# Shaping a minibinder for S-adenosylmethionine decarboxylase

An exposed strand poses a mixed chemical problem: its backbone offers hydrogen bonds, while oily and charged side chains lie close together along it. This site on bacterial S-adenosylmethionine decarboxylase proenzyme has such a strand, bordered by loops, and a 91-residue minibinder must fit against it.

Target sequence: MKKGESLGRHILVEAYDCDREALDNIRELQEAMETAAEKAGATVVESAFRKFQPHGISGVLVISESHLTIHTWPEFGYAAIDLFTCGCNADPWKAFEHLSTYLKSSRTTSIEIQRGCISPGNDGEISLDLEKEKAL

Starting binder: SKHGGRKPMPVTIHAPTLEEGKQVLEKYMEYVVEEAAAGQEDVLDIDVNYTDKNGKPRVKKYEVDLDTFRDEKGRPDVDAILRYLREEVAQ

Modelled complex:
Amino acid sequence: MKKGESLGRHILVEAYDCDREALDNIRELQEAMETAAEKAGATVVESAFRKFQPHGISGVLVISESHLTIHTWPEFGYAAIDLFTCGCNADPWKAFEHLSTYLKSSRTTSIEIQRGCISPGNDGEISLDLEKEKAL
Amino acid sequence: SKHGGRKPMPVTIHAPTLEEGKQVLEKYMEYVVEEAAAGQEDVLDIDVNYTDKNGKPRVKKYEVDLDTFRDEKGRPDVDAILRYLREEVAQ
């Protein structure tokens, strides 16, 4: 890993005033999440989605270099979304755009932060080549 | 970057208004500063994307040189950074 580069890009999303039916439709939500990953340039490896009673969905996609997750509260019109990508070829903002469109949220906030900001000078000889070979 | 080729740590925010975007920035500032310190990145390049009162997309850009805001132990002083960002906004 080059000096000053992070291992991953992490977007934390608060989606408010969402379409409540979109938040509680497990089949359509899973499809929207998978499409979002594809638009980000990521490859979906596997997924797990669970619908709760009386409402709400929690879901995770394992992508080839990281993960995308969501948890919905249809009763509040709200979703919490994590879009975490590793490698230089994925753009998690494209996943964010697709999910925001599917949810029809009228008020969304997000922040992208770098994860795994590792200084070579602190631990010397560690090889950090994992990031380089995961973009498939 | 204006800082001699040192790589800044980018921070990108989207919010409906500038004020909400700044609230997001304040909420995460300590985390962002700690991540920059871990990576030996001395500058934060912050973009707050929002929609102005006329419905137009806008970006407010902040650049924070962390070397300017260090405590007596040489660690980034988050409170000083937040005071600086609040004062710049008030102008």
């Amino acid at each position: 890993m080059k000096k000053g580069e992070s291992l991953g890009r992490h977007i934390l999303v608060e989606a408010y005033d969402c379409d409540r039916e979109a938040l509680d439709n497990i089949r359509e939500l899973q499809e929207a999440m998978e499409t979002a990953a594809e638009k980000a340039g990521a490859t979906v490896v596997e997924s797990a989605f669970r619908k709760f009673q009386p409402h709400g969905i929690s879901g995770v996609l394992v992508i080839s270099e990281s993960h995308l997750t969501i948890h919905t509260w249809p009763e509040f019109g709200y979703a919490a979304i994590d879009l975490f990508t590793c490698g230089c070829n994925a753009d998690p903002w494209k996943a964010f755009e697709h999910l925001s469109t599917y949810l029809k949220s009228s008020r969304t906030t997000s922040i992208e932060i770098q994860r795994g900001c590792i200084s070579p000078g602190n631990d010397g000889e560690i090889s950090l080549d994992l990031e380089k070979e995961k973009a498939l | 970057s204006k800082h001699g080729g040192r790589k800044p740590m980018p921070v990108t925010i989207h919010a409906p208004t500038l004020e909400e975007g700044k609230q997001v920035l304040e909420k995460y500032m300590e985390y962002v500063v700690e991540e920059a310190a871990a990576g030996q990145e001395d500058v934060l390049d912050i973009d707050v994307n929002y929609t102005d009162k006329n419905g137009k997309p806008r970006v407010k850009k902040y650049e924070v040189d962390l070397d300017t805001f260090r405590d007596e132990k040489g660690r980034p002083d988050v409170d000083a950074i937040l005071r600086y960002l609040r004062e710049e906004v008030a102008q």

All structures and binding effects here are computed rather than measured, so they may be mistaken.

At the start, the binder's first strand pairs with target S110 and E112. Its first helix covers target T109, I111 and I113 and ends beside target C117. Each trial makes replacements in the best design so far, called the reference.

Trial 1. A15P+V32A+A38R changes a strand alanine resting on target T109 and two helix residues: V32 grazes target I113, and A38 grazes target C117 and S119. As a result, predicted affinity falls sharply. The binder can no longer be placed reliably. Proline may disturb the strand, but the three effects cannot be separated.

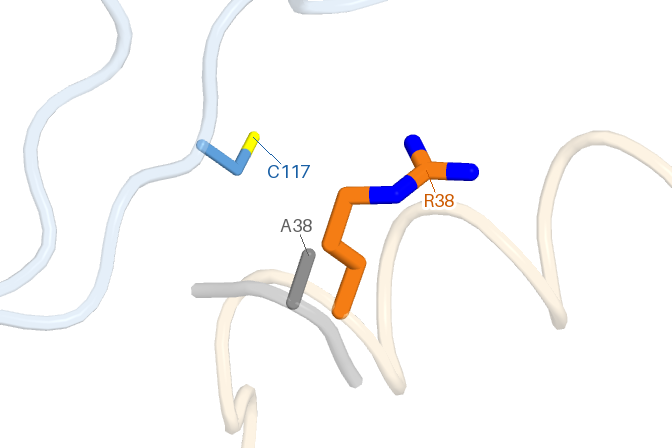
A38R near target C117, overlaid on the reference pose, with the old side chain gray, the new one orange and the target blue. Dashes in these pictures mark polar contacts in a single prediction; the description keeps to bonds found in a majority of the models.

Trial 2. E41Y+P76L alters two loop residues: E41 brushes target Q114, and P76 has no lasting contact. The pair seems to help predicted binding and enters the reference. Y41 lies against target G4, E5 and C117, while binder K7 and G39 gain contacts with target G4 and binder A38 hydrogen-bonds to target S119. L76 still has no partner, so the ring is the likelier cause, though it is not tested alone.

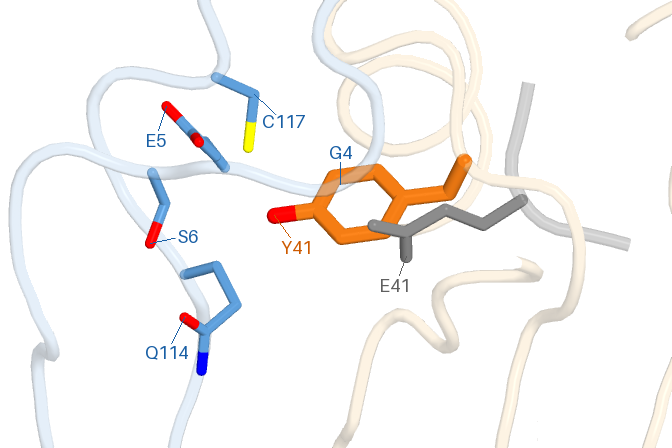
E41Y with target G4, E5, S6, Q114 and C117.

Trial 3. T12P replaces a strand threonine that touches target W93 and shares a backbone hydrogen bond with target E112. Its predicted effect is to strengthen binding, and it is carried forward. Proline keeps both interactions and also presses against E112, while binder Y41 gains hydrogen bonds to the backbone of target E5 and S6. The proline ring may hold the strand in a suitable shape while leaving its carbonyl free to pair.

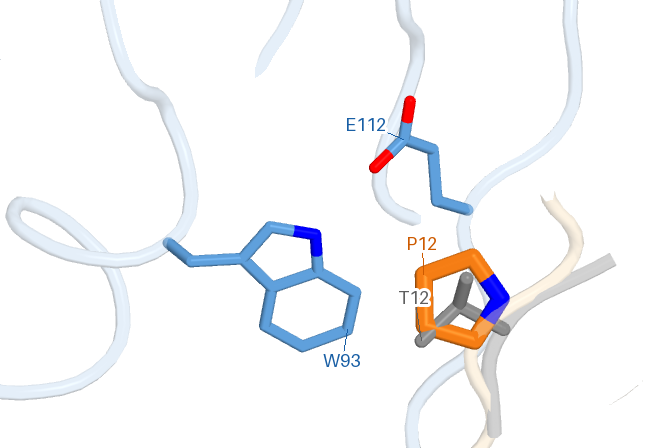
T12P with target W93 and E112.

Trial 4. A38D+G39D changes the helix end, where A38 skims target C117, I118 and S119, and G39 bonds to the backbone of target G4. Modelled affinity decreases as a result. Neither aspartate holds a contact, and binder E35, Q40 and Y41 lose packing against target C117, K3 and E5, respectively. Two carboxylates may be hard to accommodate where the backbones meet.

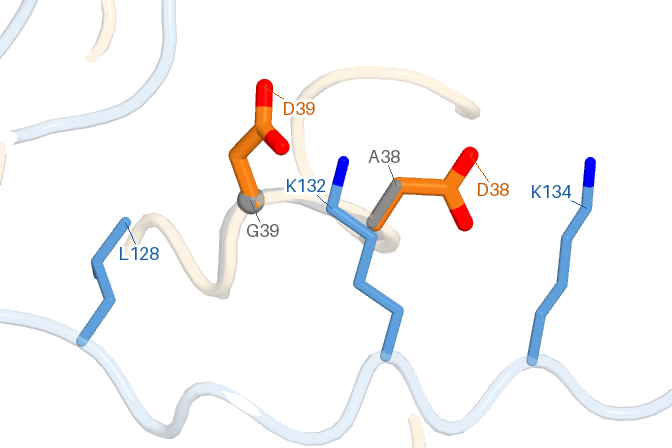
A38D+G39D with target L128, K132 and K134, the reference binder overlaid on the new pose.

Trial 5. A15M+E20K replaces A15, lightly touching target T108 and T109, and helix residue E20, which forms a salt bridge with target R107. In the prediction, this seems to hurt binding badly. No dependable bound arrangement emerges. Charge repulsion from lysine and crowding from methionine are both plausible.

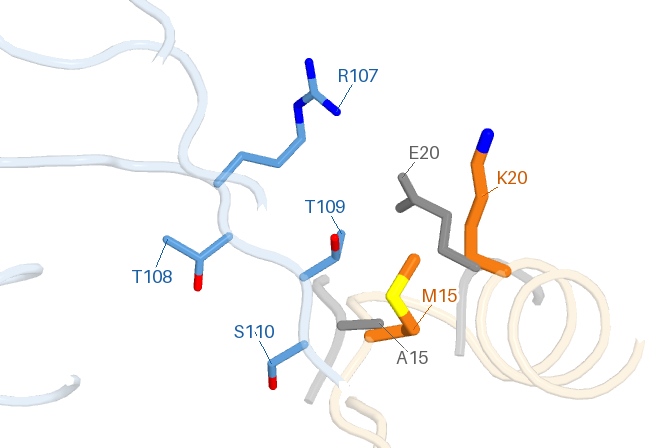
A15M+E20K with target R107, T108, T109 and S110.

Trial 6. P12E+Y31H+Y41L removes the proline against target W93 and E112, the helix tyrosine on target I113, and the loop tyrosine engaging target G4, E5, S6 and C117. The computed effect is to weaken binding greatly. The binder shifts: E12 keeps its backbone bond but sits near the like charge of target E112, H31 disengages, and L41 retains only target C117. Repulsion and lost aromatic packing probably combine.

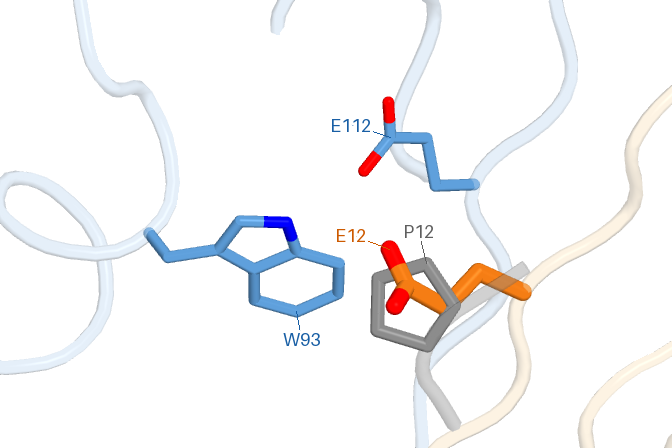
P12E with target W93 and E112.

Trial 7. V11K+P12I+P16E changes strand residues V11, on target I111, and P12, on target W93 and E112, along with loop residue P16, on target R107. Predicted affinity drops steeply in consequence. The model finds no trustworthy placement. Setting a lysine against an oily isoleucine may contribute, but no replacement is isolated.

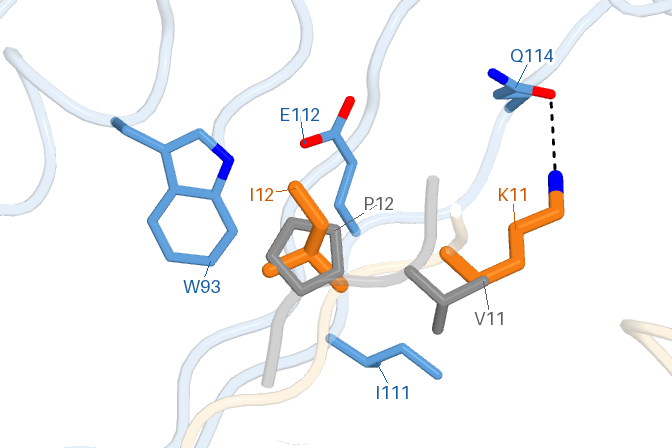
V11K+P12I with target W93, I111, E112 and Q114.

Trial 8. I13Y replaces another strand residue resting on target I111. It appears to hurt modelled binding severely. With no reliable complex, the new contacts are unknown. The likely explanation is that a space suited to isoleucine cannot take a long ring with a polar tip.

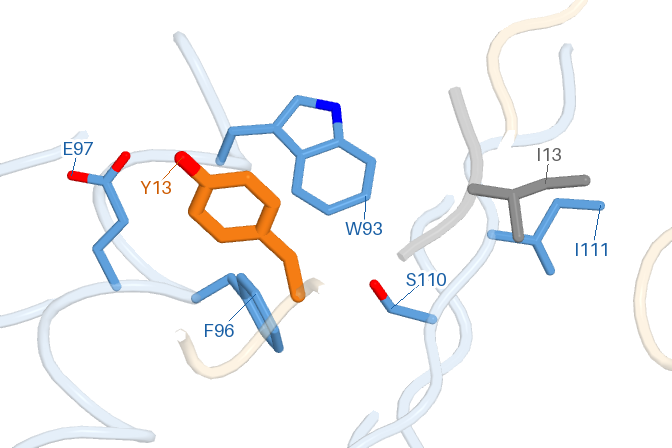
I13Y overlaid on the reference pose, with target W93, F96, E97, S110 and I111.

Trial 9. E20I+Y41F changes the glutamate paired with target R107 and the tyrosine that hydrogen-bonds to target E5 and S6. The expected effect is to weaken binding. I20 only grazes target T109, while F41 keeps the ring's packing without the hydrogen bonds. Nonpolar contact apparently cannot make up for these polar interactions, though either loss could dominate.

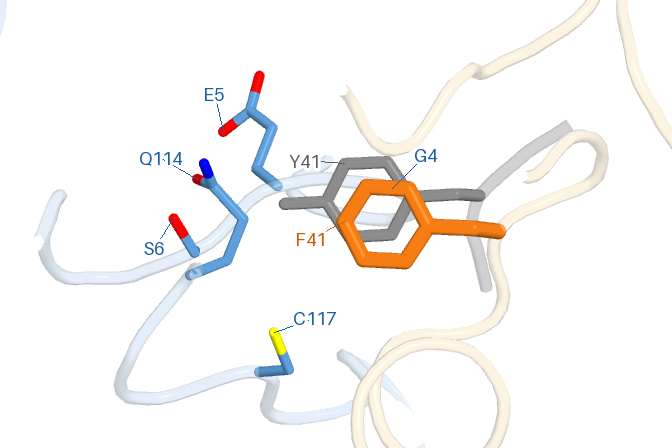
Y41F with target G4, E5, S6, Q114 and C117.

Trial 10. E20D+Y28K+Q40M alters the partner of target R107, a helix tyrosine covering target L12 and I111, and a loop glutamine against target K3 and S119. As a result, computed affinity decreases. D20 keeps the salt bridge and binder A15 settles onto target T109, but K28 retains only target I111 and M40 only target K3. The lost packing may explain the decline.

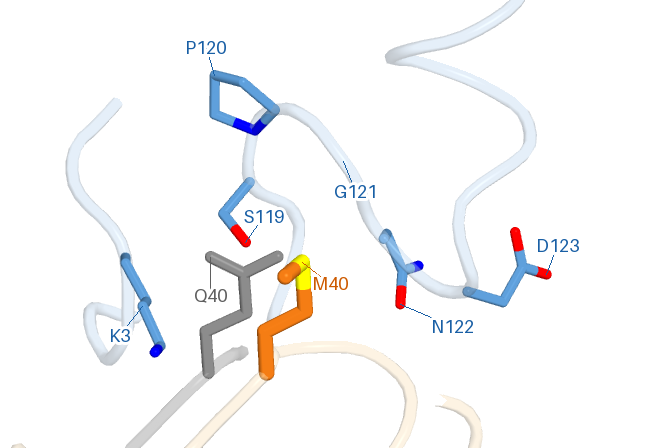
Q40M with target K3 and the loop from S119 to D123.

Trial 11. G39D alone replaces the glycine bonded to the backbone of target G4. It seems to hurt predicted binding. D39 makes no lasting contact, binder Q40 leaves target S119, and binder Y41 lets go of target E5. This half of trial 4 is thus unfavorable by itself, perhaps because close backbone approach needs glycine's small size.

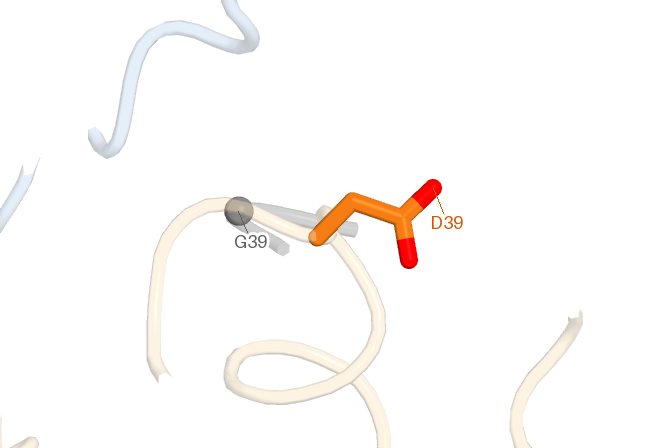
G39D with the reference binder overlaid on the new pose and no target residue near enough to draw.

Trial 12. P16Y replaces the loop proline lying against target R107. What it does in the model is weaken binding. Tyrosine still touches R107, but the distant binder Y41 loses its bond to target S6. Proline's rigidity may help align the wider interface.

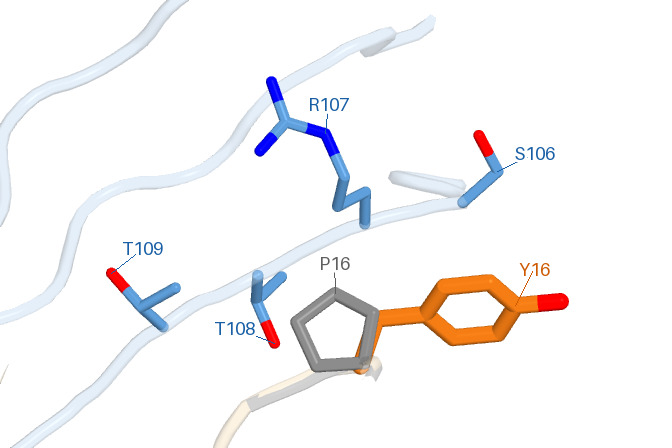
P16Y with target S106, R107, T108 and T109.

Trial 13. V11K+Y28T+G39F changes V11 on target I111, Y28 on target L12 and I111, and G39 beside target G4. The result is a large fall in predicted affinity. No convincing complex forms. V11K also appears in trial 7, which makes it a suspect, but losing the tyrosine or crowding the helix end could matter as much.

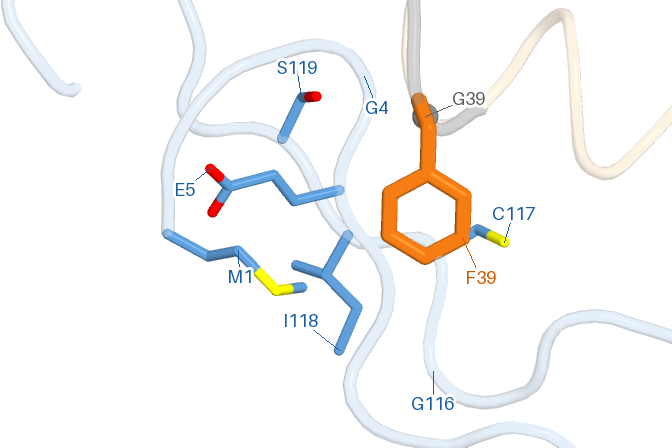
G39F overlaid on the reference pose, with target residues including G4, E5, C117 and S119.

Trial 14. P10E+E35M+Q40H replaces strand residue P10 on target Q114, helix residue E35 on target C117, and Q40 on target K3 and S119. The combination seems to hurt computed binding. H40 keeps both partners and hydrogen-bonds to S119, but E10 and M35 make only glancing contacts. Binder K7 also loses target G4, and binder Y41 its bond to target S6. These losses apparently outweigh the gain.

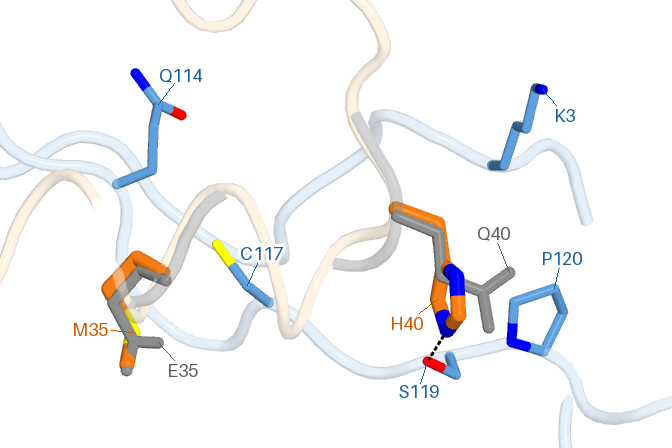
E35M+Q40H with target K3, Q114, C117, S119 and P120.

Trial 15. P16R+E20Q changes both residues that meet target R107. Their predicted effect is to weaken binding. R16 brings a positive charge against that arginine, Q20 scarcely reaches it, and binder Y41 loses its bond to target S6. Trading attraction for repulsion is the probable cost.

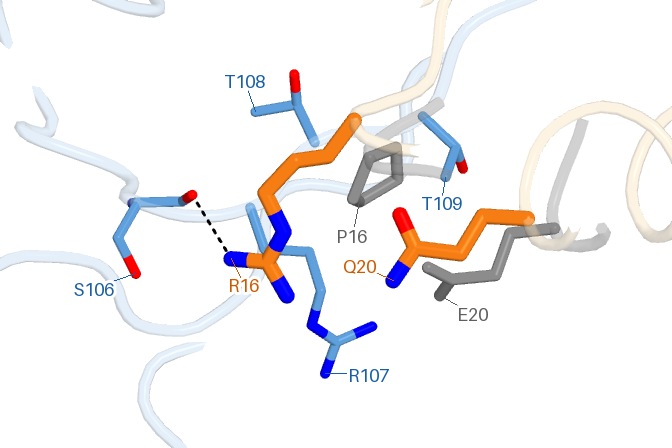
P16R+E20Q with target S106, R107, T108 and T109.

Trial 16. E20K alone reverses the charge paired with target R107. Modelled affinity decreases as a result. Like charges now sit together and presumably repel. The decline is milder than in trial 5, suggesting that A15M adds a penalty there.

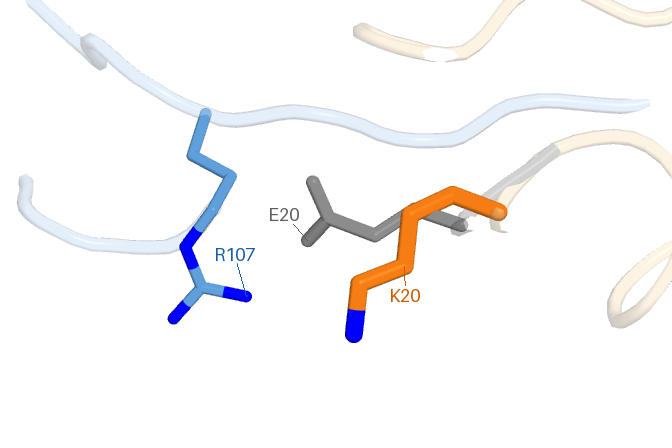
E20K with target R107.

Trial 17. R6K+Q40G changes a loop arginine with no lasting contact and the glutamine on target K3 and S119. This seems to matter little for predicted binding, and the reference stays. K6 remains free, while G40 only brushes target K3, G4 and S119. The glutamine's packing therefore looks dispensable.

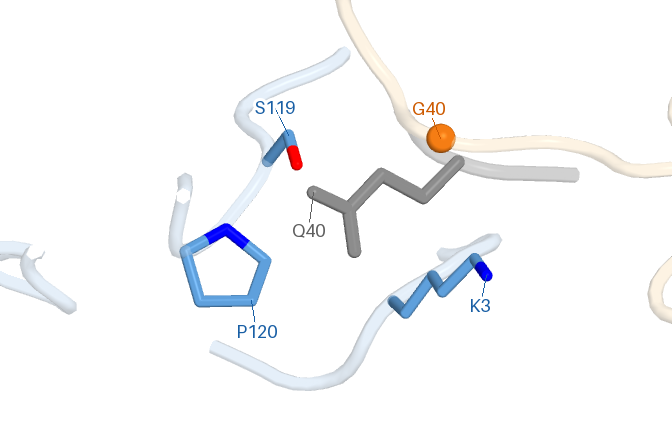
Q40G with target K3, S119 and P120.

Trial 18. M9L+P16S replaces the strand methionine on target Q114 and the proline on target R107. The computed effect is weaker binding. Both contacts survive and binder E20 gains target T109, yet binder Y41 loses packing with target E5 and its bond to target S6. A looser loop at position 16 would fit trials 12 and 15, although M9L may contribute.

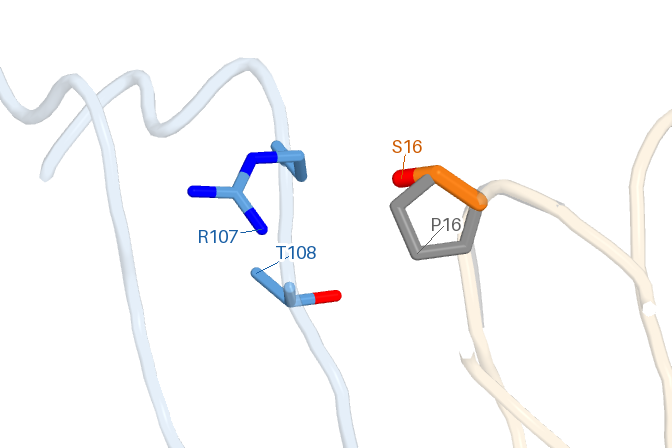
P16S with target R107 and T108, the reference binder overlaid on the new pose.

Trial 19. K7A+E34R+D71N changes a loop lysine touching target G4, plus a helix glutamate and a loop aspartate that have no regular partners. As a result, predicted affinity increases, and all three join the reference. A7 just skims target K3 and G4, while R34 and N71 stay off the interface. The contacts do not explain this gain.

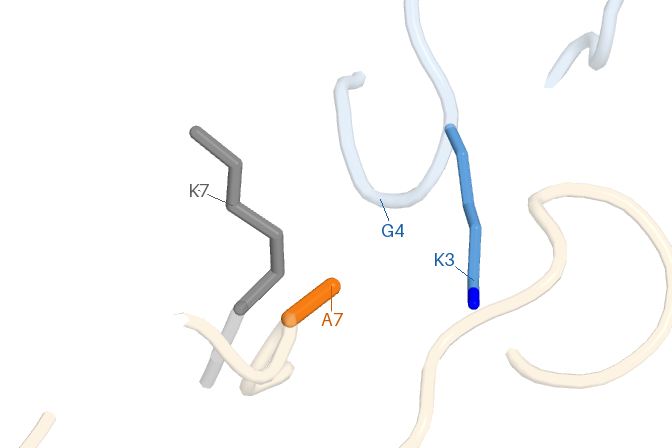
K7A with target K3 and G4.

The best design overall carries K7A+T12P+E34R+E41Y+D71N+P76L. It has a confidently modelled interface and is predicted to bind far better than the start.

Final binder: SKHGGRAPMPVPIHAPTLEEGKQVLEKYMEYVVREAAAGQYDVLDIDVNYTDKNGKPRVKKYEVDLDTFRNEKGRLDVDAILRYLREEVAQ

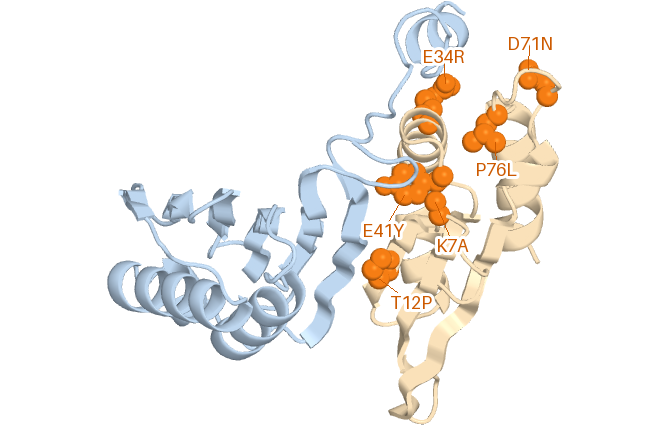
The final complex, with the target pale blue, the binder pale orange and the changed side chains as orange spheres.

For this target, the predictions favor a binder strand paired with target S110 and E112, with proline at binder position 12 against target W93. They favor keeping hydrophobic cover over target I111, supplied by binder V11, I13, V24 and Y28. Target R107 is best met by proline at position 16 and an acidic side chain at 20. At the other end, the preferred arrangement is glycine at 39 and tyrosine at 41, whose ring meets target G4, E5 and C117 and whose hydroxyl can bond to the nearby backbone. Binder positions 6 and 40 look more forgiving.

The predictions argue most directly against tyrosine at binder position 13 or 16, a positive charge at 20 and aspartate at 39. With less certainty, because the evidence comes from combined replacements, they also discourage charge at 11 or 12, proline or bulk at 15, and giving up the tyrosines at 28, 31 and 41.